# Review of a minibinder against an HTH hxlR-type domain-containing protein

The target is an HTH hxlR-type domain-containing protein from Pseudomonadota.

Target sequence: MKRKSLEHFNCSWAQAAEAVGDKWSIMIIRDAFYGVKTFSAFVKSIGIAKNILTQRLEHLQKHEIIEKRPVGLGSSRFEYCLTEKGFALFPAIIALGQWGDKWIFGEGKEPLIVVDMESKQPLEQVSVKASDGRKLSLRDITFVAGEGASENTQKTADEISKFW

Starting binder sequence: SDEEDDELIREIIEELLEAFRSGEYMLSPSEFKEYLIETGLKEELSDFARERGEDPEDLFDDLYYDAKIDYDLDDDDDDDD

Co-folded model of the target and the binder:
């Protein structure tokens, strides 16, 4: 049955979590980056139960993360392809994998290492940077209400600024 | 040919979607495979898959679940009251 939805939240993180924040959606998106495109190929690459994969592909289509495209012009056979919106998740997926490498597996025990295709060197760790290039930590940031803030979001921004 | 093969695939997809819509023909994955046997299409689709280096079971699953997802997306629009 349906899970409680976060779609009513005035919050970018809640909206992102609703769209792609479950383990199967993350794995489908990662494997789509690797060129997995068909239902049967996702089953094999992820080891996901077929009824769960059906629900997740439906969900990702509803959120416009993936879409079906014909294999060729006029074909009735289709592949599941990342949209522009789906491709934009690439840095976030990389950062999540780097976190898993460090904190779950440990240095030197990574299952797969993502490397630069040209240099064959591991990617640099994803970092949060200021507009001037300074690397920032948690203590270097704060929150302000944006143009899209509801009244409750404005209150949240004000409360956070008191404690940070 | 690619055109004849695509027509076969299109016809099977259309039959699956119609079966889902009718509600009288509750089609599970195993019932779909039985349908392919009863209609003589199993061998034809298996030959289609093998000629393209594809596992016939992958083709059956791709056809069935692609149609099921399409059906579920359309059905949600009708029944969400």
């Amino acid at each position: 049955m349906k899970r409680k939805s976060l779609e009513h939240f005035n919050c970018s993180w809640a909206q992102a979590a609703e769209a792609v924040g479950d383990k199967w959606s993350i794995m489908i998106i990662r494997d789509a980056f690797y060129g997995v495109k068909t239902f049967s190929a996702f089953v094999k690459s992820i080891g996901i139960a077929k009824n769960i994969l059906t629900q997740r592909l439906e969900h990702l289509q509803k959120h416009e993360i993936i879409e079906k495209r014909p294999v060729g012009l006029g074909s009735s056979r289709f592949e599941y392809c990342l949209t522009e919106k789906g491709f934009a998740l690439f840095p976030a997926i990389i950062a999540l994998g780097q976190w898993g490498d460090k904190w779950i597996f440990g240095e030197g025990k990574e299952p797969l290492i993502v490397v630069d295709m040209e240099s064959k060197q591991p990617l640099e760790q994803v970092s949060v940077k200021a507009s001037d290039g300074r690397k920032l930590s948690l203590r270097d940031i704060t929150f302000v209400a944006g143009e899209g803030a509801s009244e409750n979001t404005q209150k949240t921004a004000d409360e956070i600024s008191k404690f940070w | 040919s690619d055109e004849e093969d695509d027509e076969l695939i299109r016809e099977i997809i259309e039959e699956l979607l119609e079966a889902f819509r009718s509600g009288e023909y509750m089609l599970s994955p195993s019932e779909f495979k039985e349908y392919l046997i009863e209609t003589g299409l199993k061998e034809e689709l298996s030959d289609f898959a093998r000629e393209r280096g594809e596992d016939p079971e992958d083709l059956f699953d791709d056809l069935y679940y692609d149609a099921k997802i399409d059906y579920d997306l359309d059905d949600d629009d009708d029944d969400d009251d």

The structures, contacts and verdicts below all come from computation; they are estimates of interface quality, and no experiment stands behind them.

## The middle of helix 4, facing Ser40 and Arg77

The first variant carried a single edit on the binder's helix 4, Asp62 to Asn. It was predicted to be strongly deleterious, so the starting design remained the best design so far. Asp62 had hydrogen-bonded to the target's Ser40, both to its side chain and to its backbone, and had formed a salt bridge with the target's Arg77. The model could not place the variant reliably, so its new contacts cannot be read. Asn is close to Asp in size but carries no charge, so losing the attraction to Arg77 is a likely part of the cost.

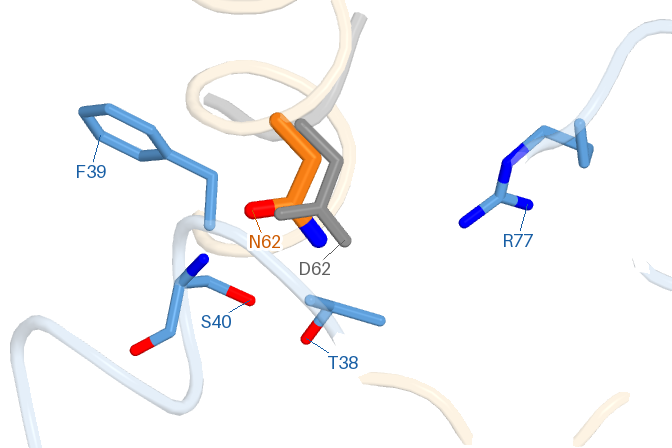
Asp62 to Asn, laid onto the earlier design's pose, with the old side chain in gray, the new one in orange and target residues Thr38, Phe39, Ser40 and Arg77 in blue. Each close-up shows one of several predicted models, with close polar atoms joined by dashes; the discussion ignores those that don't recur across predictions.

The next variant combined Arg10 to Ser on helix 1 with Leu59 to Glu and Asp62 to Thr on helix 4. Together these edits were predicted to be strongly deleterious, and none was kept. Glu59 did gain a salt bridge with the target's Arg77, where Leu59 had made only marginal contact. Thr62, however, kept just the hydrogen bond to Ser40's side chain, losing the one to its backbone and the salt bridge with Arg77. Ser10 lost Arg10's hydrogen bond to the target's Ser76, and the binder's Asp6 gave up part of its hold on Ser75 and Ser76. One new charge pair apparently did not make up for these losses, though the share of each edit is unknown.

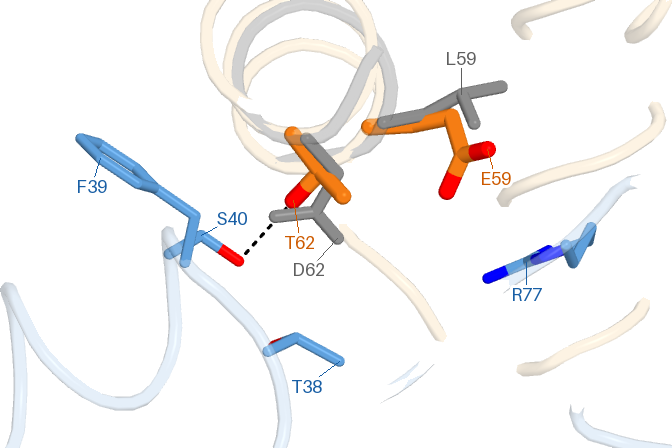
Asp62 to Thr and Leu59 to Glu, with target residues Thr38, Phe39, Ser40 and Arg77.

Asn returned at position 62 in a variant that also carried Glu54 to Asp, in the loop before helix 4, and Leu59 to Met. This set was predicted to be deleterious, though less severely than Asp62 to Asn alone, and the best design so far did not change. Here Asn62 could be placed, and it kept its hydrogen bonds to Ser40's side chain and backbone, but not the salt bridge with Arg77. Asp54, one carbon shorter than Glu54, also lost its salt bridge with Arg77, while Met59 touched that residue as lightly as Leu59 had. The likeliest reason is that Arg77 was left without its acidic partners. Why the single edit scored lower than the set is not explained by the contacts.

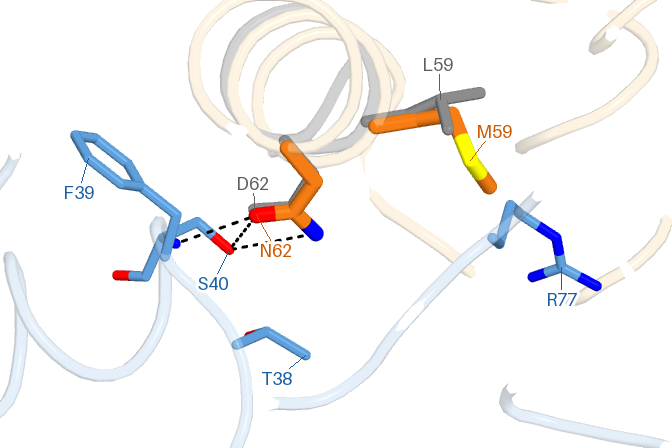
Asp62 to Asn and Leu59 to Met, with target residues Thr38, Phe39, Ser40 and Arg77.

One position along, a variant tested Leu63 to Arg. The edit was predicted to be strongly deleterious and was dropped. Leu63 had only grazed the target's Arg77, and no dependable placement was obtained for Arg63. A plausible reason is charge: the edit brings a positive side chain to a spot beside a positive target residue.

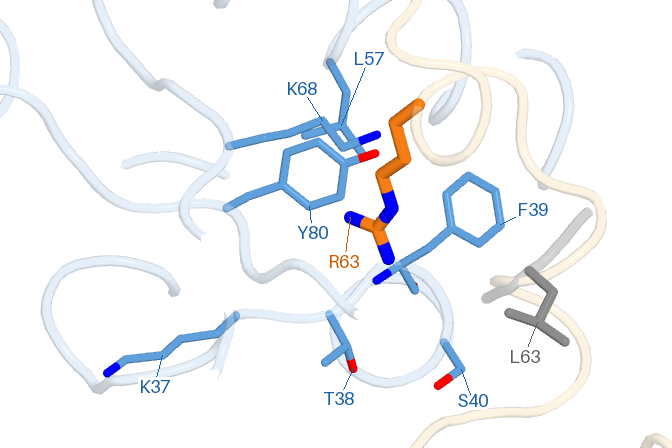
Leu63 to Arg, laid onto the earlier design's pose, with target residues Lys37, Thr38, Phe39, Ser40, Leu57, Lys68 and Tyr80.

## The far half of helix 4, along Glu58

Further down helix 4, a variant carried Asp72 to Gly. It was predicted to be strongly deleterious, and Asp72 stayed. That residue sat close to the target's Glu58, an unfavorable pairing of like charges. Gly removes the charge, but it also removes the side chain and tends to loosen a helix, which may be why relief from repulsion did not help. The variant's own pose was too uncertain to show more.

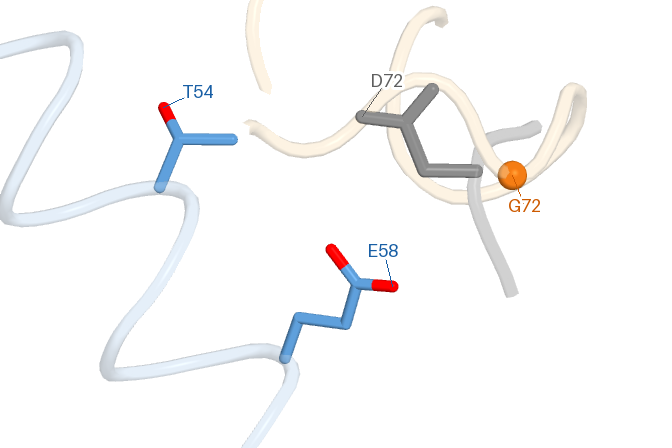
Asp72 to Gly, laid onto the earlier design's pose, with target residues Thr54 and Glu58.

Ile69 to Phe came next, again as a lone edit on helix 4. The prediction was strongly deleterious, and Ile69 was retained. Ile69 had packed against the target's Phe39, Thr54, Leu57 and Glu58. Phe69 still met Leu57 and Glu58 but shifted toward Gln61, Lys68 and Tyr80, leaving Phe39 and Thr54. Nearby, the binder's Leu73 lost its packing on Glu58 and Lys62, and its Asp76 lost a salt bridge with Lys62. The larger aromatic ring probably did not fit the space that Ile had filled, disturbing its neighbors.

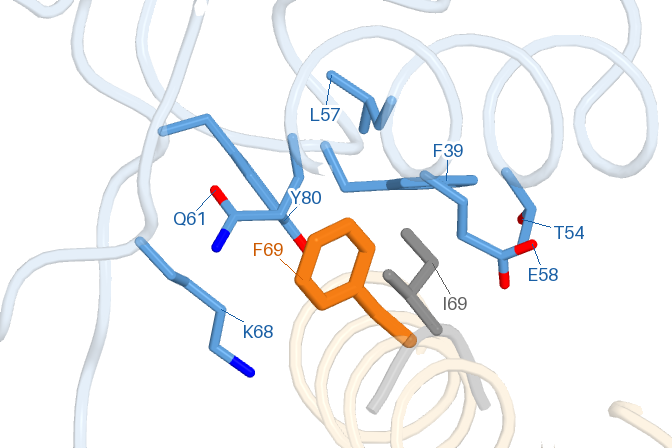
Ile69 to Phe, with target residues Phe39, Thr54, Leu57, Glu58, Gln61, Lys68 and Tyr80.

A variant with edits spread along helix 4 joined Asp61 to Arg, Tyr65 to Phe and Leu73 to Tyr. The combination was predicted to be strongly deleterious, and all of it was set aside. In the best design so far, Asp61 formed a salt bridge with the target's Lys50, Tyr65 packed on Phe39 and Lys50, and Leu73 lay against Glu58, Gln61 and Lys62. The variant had no trustworthy pose for comparison. Arg61 would be expected to repel Lys50, but the edits were not separated here.

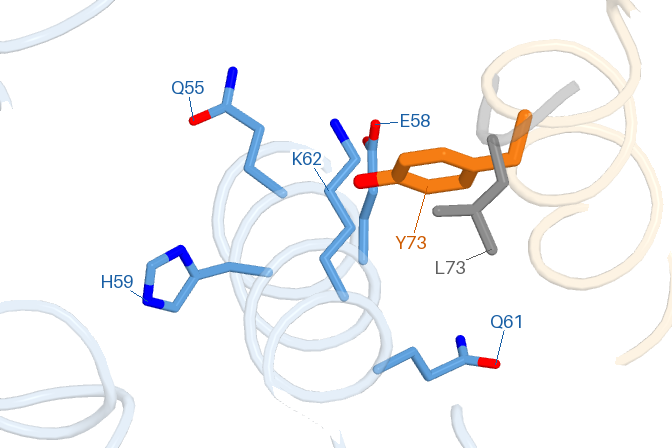
Leu73 to Tyr, laid onto the earlier design's pose, with target residues Gln55, Glu58, His59, Gln61 and Lys62.

Position 72 was then revisited with Asp72 to Leu. This edit was predicted to be beneficial, and it was carried forward in a new best design so far. Where Asp72 had placed a negative charge near the target's Glu58, Leu72 packed against that same residue. Swapping repulsion for nonpolar contact is the probable reason, since Leu, unlike Gly, also keeps a substantial side chain and suits a helix.

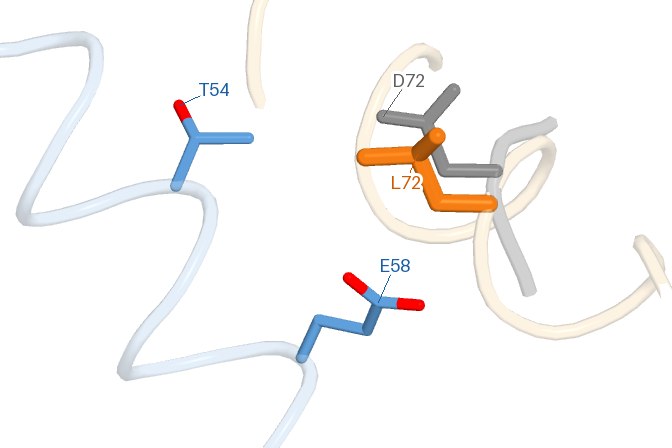
Asp72 to Leu, with target residues Thr54 and Glu58.

## Helix 1, beside Ser76 and Arg77

On helix 1, a variant carried Ile9 to Trp. It was predicted to be deleterious, leaving the Leu72 design in place. Ile9 had packed on the target's Ser76 and Arg77; Trp9 did the same and added a hydrogen bond to the backbone of Ser76. Those contacts alone do not explain the decline. The binder's Arg52 also moved close to Arg77, and that like-charge approach may have contributed.

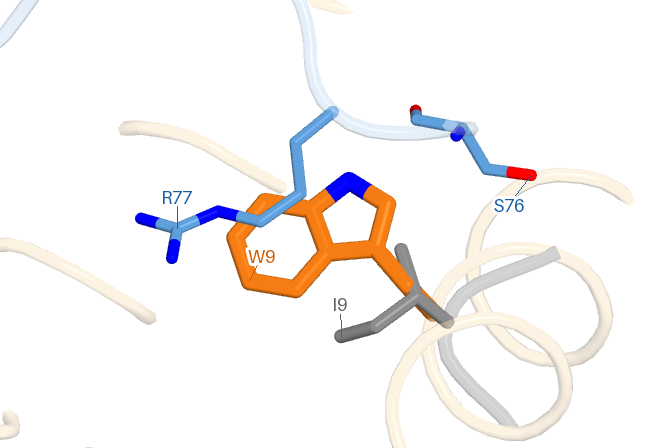
Ile9 to Trp, with target residues Ser76 and Arg77.

Another variant combined Ile13 to Arg on helix 1, Ser28 to Thr in a loop, and Leu72 to Asp, which reversed the edit carried forward earlier. The set was predicted to be strongly deleterious, so Leu72 remained. Ile13 had touched the target's Ser76 only lightly, Ser28 had no lasting contact, and Leu72 had packed on Glu58. With no reliable pose to read, the cause stays open, though returning a negative charge beside Glu58 would be expected to hurt.

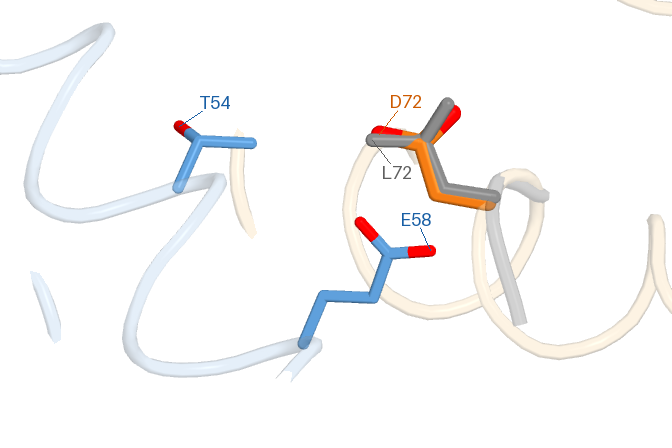
Leu72 to Asp, laid onto the earlier design's pose, with target residues Thr54 and Glu58.

## Tyr65, against Phe39 and Lys50

Tyr65 to Phe, seen before only in company, was then tried by itself. It was predicted to be deleterious, and Tyr65 was kept. Phe65 packed on the target's Phe39 and Lys50 just as Tyr65 had, so the ring's own contacts do not account for the result. The edit removes one polar hydroxyl, whose role the contacts do not reveal. Elsewhere, the binder's Asp70 began packing on Lys68, while its Asp6 lost its packing on Ser75 and Ser76.

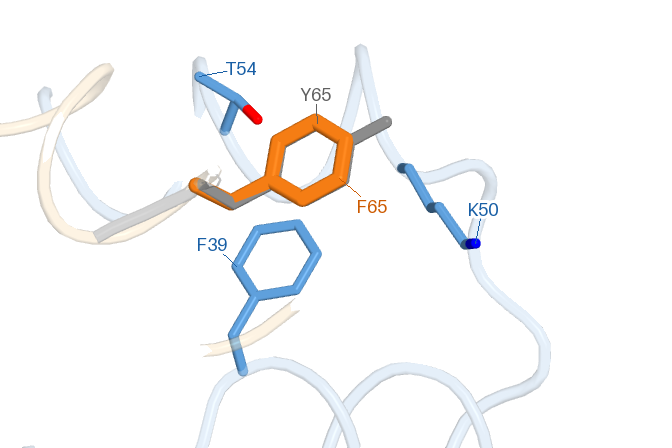
Tyr65 to Phe, with target residues Phe39, Lys50 and Thr54.

## The binder's two ends

A variant touching both ends of the chain carried Asp6 to Asn on helix 1, with Asp74 to Glu and Asp76 to Ser at the end of helix 4. Its predicted effect was neutral, and the best design so far was left as it was. Asn6 still packed on the target's Ser75 and Ser76 and hydrogen-bonded to Ser76, and it also reached the backbone of Gly74. Neither Asp74 nor Glu74 had a lasting contact, and the binder's new Ser76 only skimmed the target's Lys62. Asn6 can make polar contacts much as Asp6 did, which fits the lack of change.

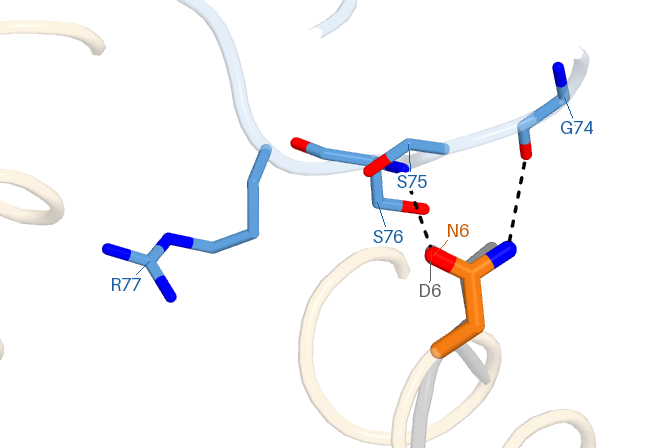
Asp6 to Asn, with target residues Gly74, Ser75, Ser76 and Arg77.

Asp77 to Ala, in the acidic tail, was tested alone. The model predicted it to be neutral, and the edit was not adopted. Neither side chain had a steady contact with the target, so little change would be expected.

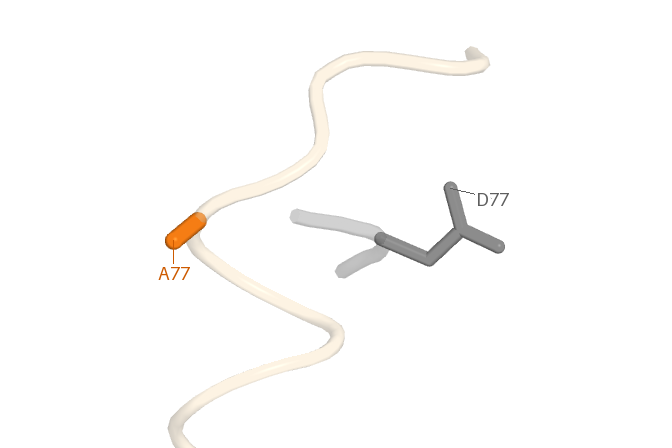
Asp77 to Ala, with the old binder laid onto the new pose and no target residue close enough to be drawn.

Asp76 to Ser was also tested on its own. It too was predicted to be neutral, and Asp76 stayed. In the best design so far, Asp76 had no steady target contact, and the binder's Ser76 met the target's Lys62 only in passing, so there was little to gain or lose.

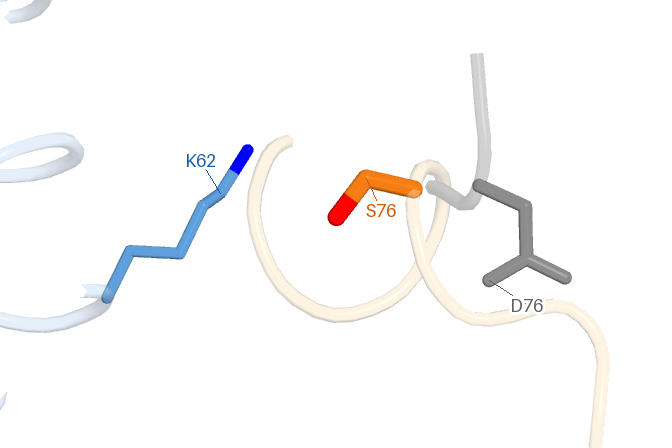
Asp76 to Ser, with target residue Lys62.

## Helix 3 near Arg77, and position 66 near Tyr80

A variant spanning two regions combined Phe48 to Ile and Arg52 to Asp on helix 3 with Asp66 to Thr on helix 4. The set was predicted to be beneficial, and all of its edits were carried forward. Asp52 formed a salt bridge with the target's Arg77, where Arg52 had had no steady contact. Ile48 lost Phe48's faint touch on Arg77. Thr66 kept the hydrogen bond to the target's Tyr80 but not the packing on it, and the binder's Asp70 now packed on Lys68. The new opposite-charge pair at Arg77 is the most likely source of the gain, but no variant isolated it.

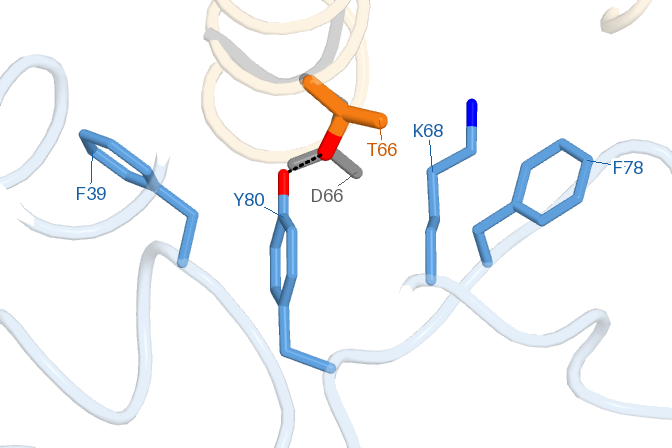
Asp66 to Thr, with target residues Phe39, Lys68, Phe78 and Tyr80.

## The best design overall

This last variant was the best overall, predicted to be a large improvement on the starting design. It differs by Phe48 to Ile, Arg52 to Asp, Asp66 to Thr and Asp72 to Leu.

Final binder sequence: SDEEDDELIREIIEELLEAFRSGEYMLSPSEFKEYLIETGLKEELSDIAREDGEDPEDLFDDLYYTAKIDYLLDDDDDDDD

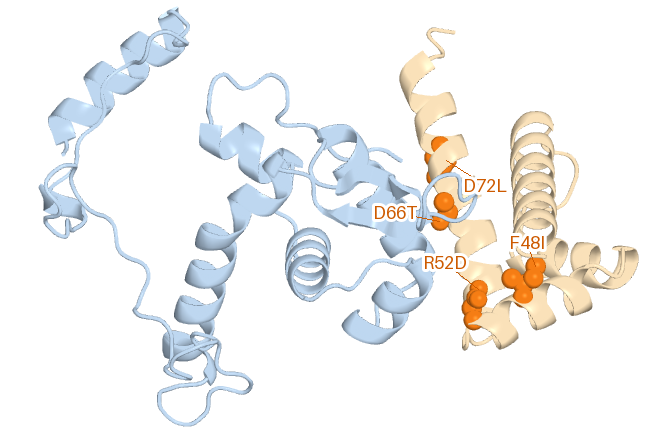
The whole final complex, with the target in pale blue, the binder in pale orange and the side chains that differ from the start as orange spheres.

## What this target wants from a binder

The predictions favor a helix 4 that alternates acidic and nonpolar contacts. Asp62 should stay for its hydrogen bonds to the target's Ser40: Asn alone was strongly unfavorable, and sets containing Asn or Thr also fell short. Ile69 and Tyr65 fill the surface around Phe39, and Phe was disfavored at either position. Leu suits position 72 beside Glu58, where Gly failed and a return to Asp failed as part of a set. Leu73 extends this packing, though it was tested only in combination.

The target's Arg77 favors acidic neighbors. In the final model Asp52 and Glu54 pair with it, while Asp62 holds only Ser40. Adding positive charge nearby looks unwise, as Leu63 to Arg suggests. Asp58, Asp61 and Asp70 likewise match the target's Lys44, Lys50 and Lys68, although only Asp61 was edited, and never alone.

On helix 1, Ile9 is preferred to Trp, and position 6 needs a polar side chain that can reach Ser76; Asn appeared tolerable there. At position 66, Thr can keep the hydrogen bond to Tyr80, though its separate value is unknown. The tail at positions 76 and 77 tolerated small edits, so the predictions favor spending effort elsewhere.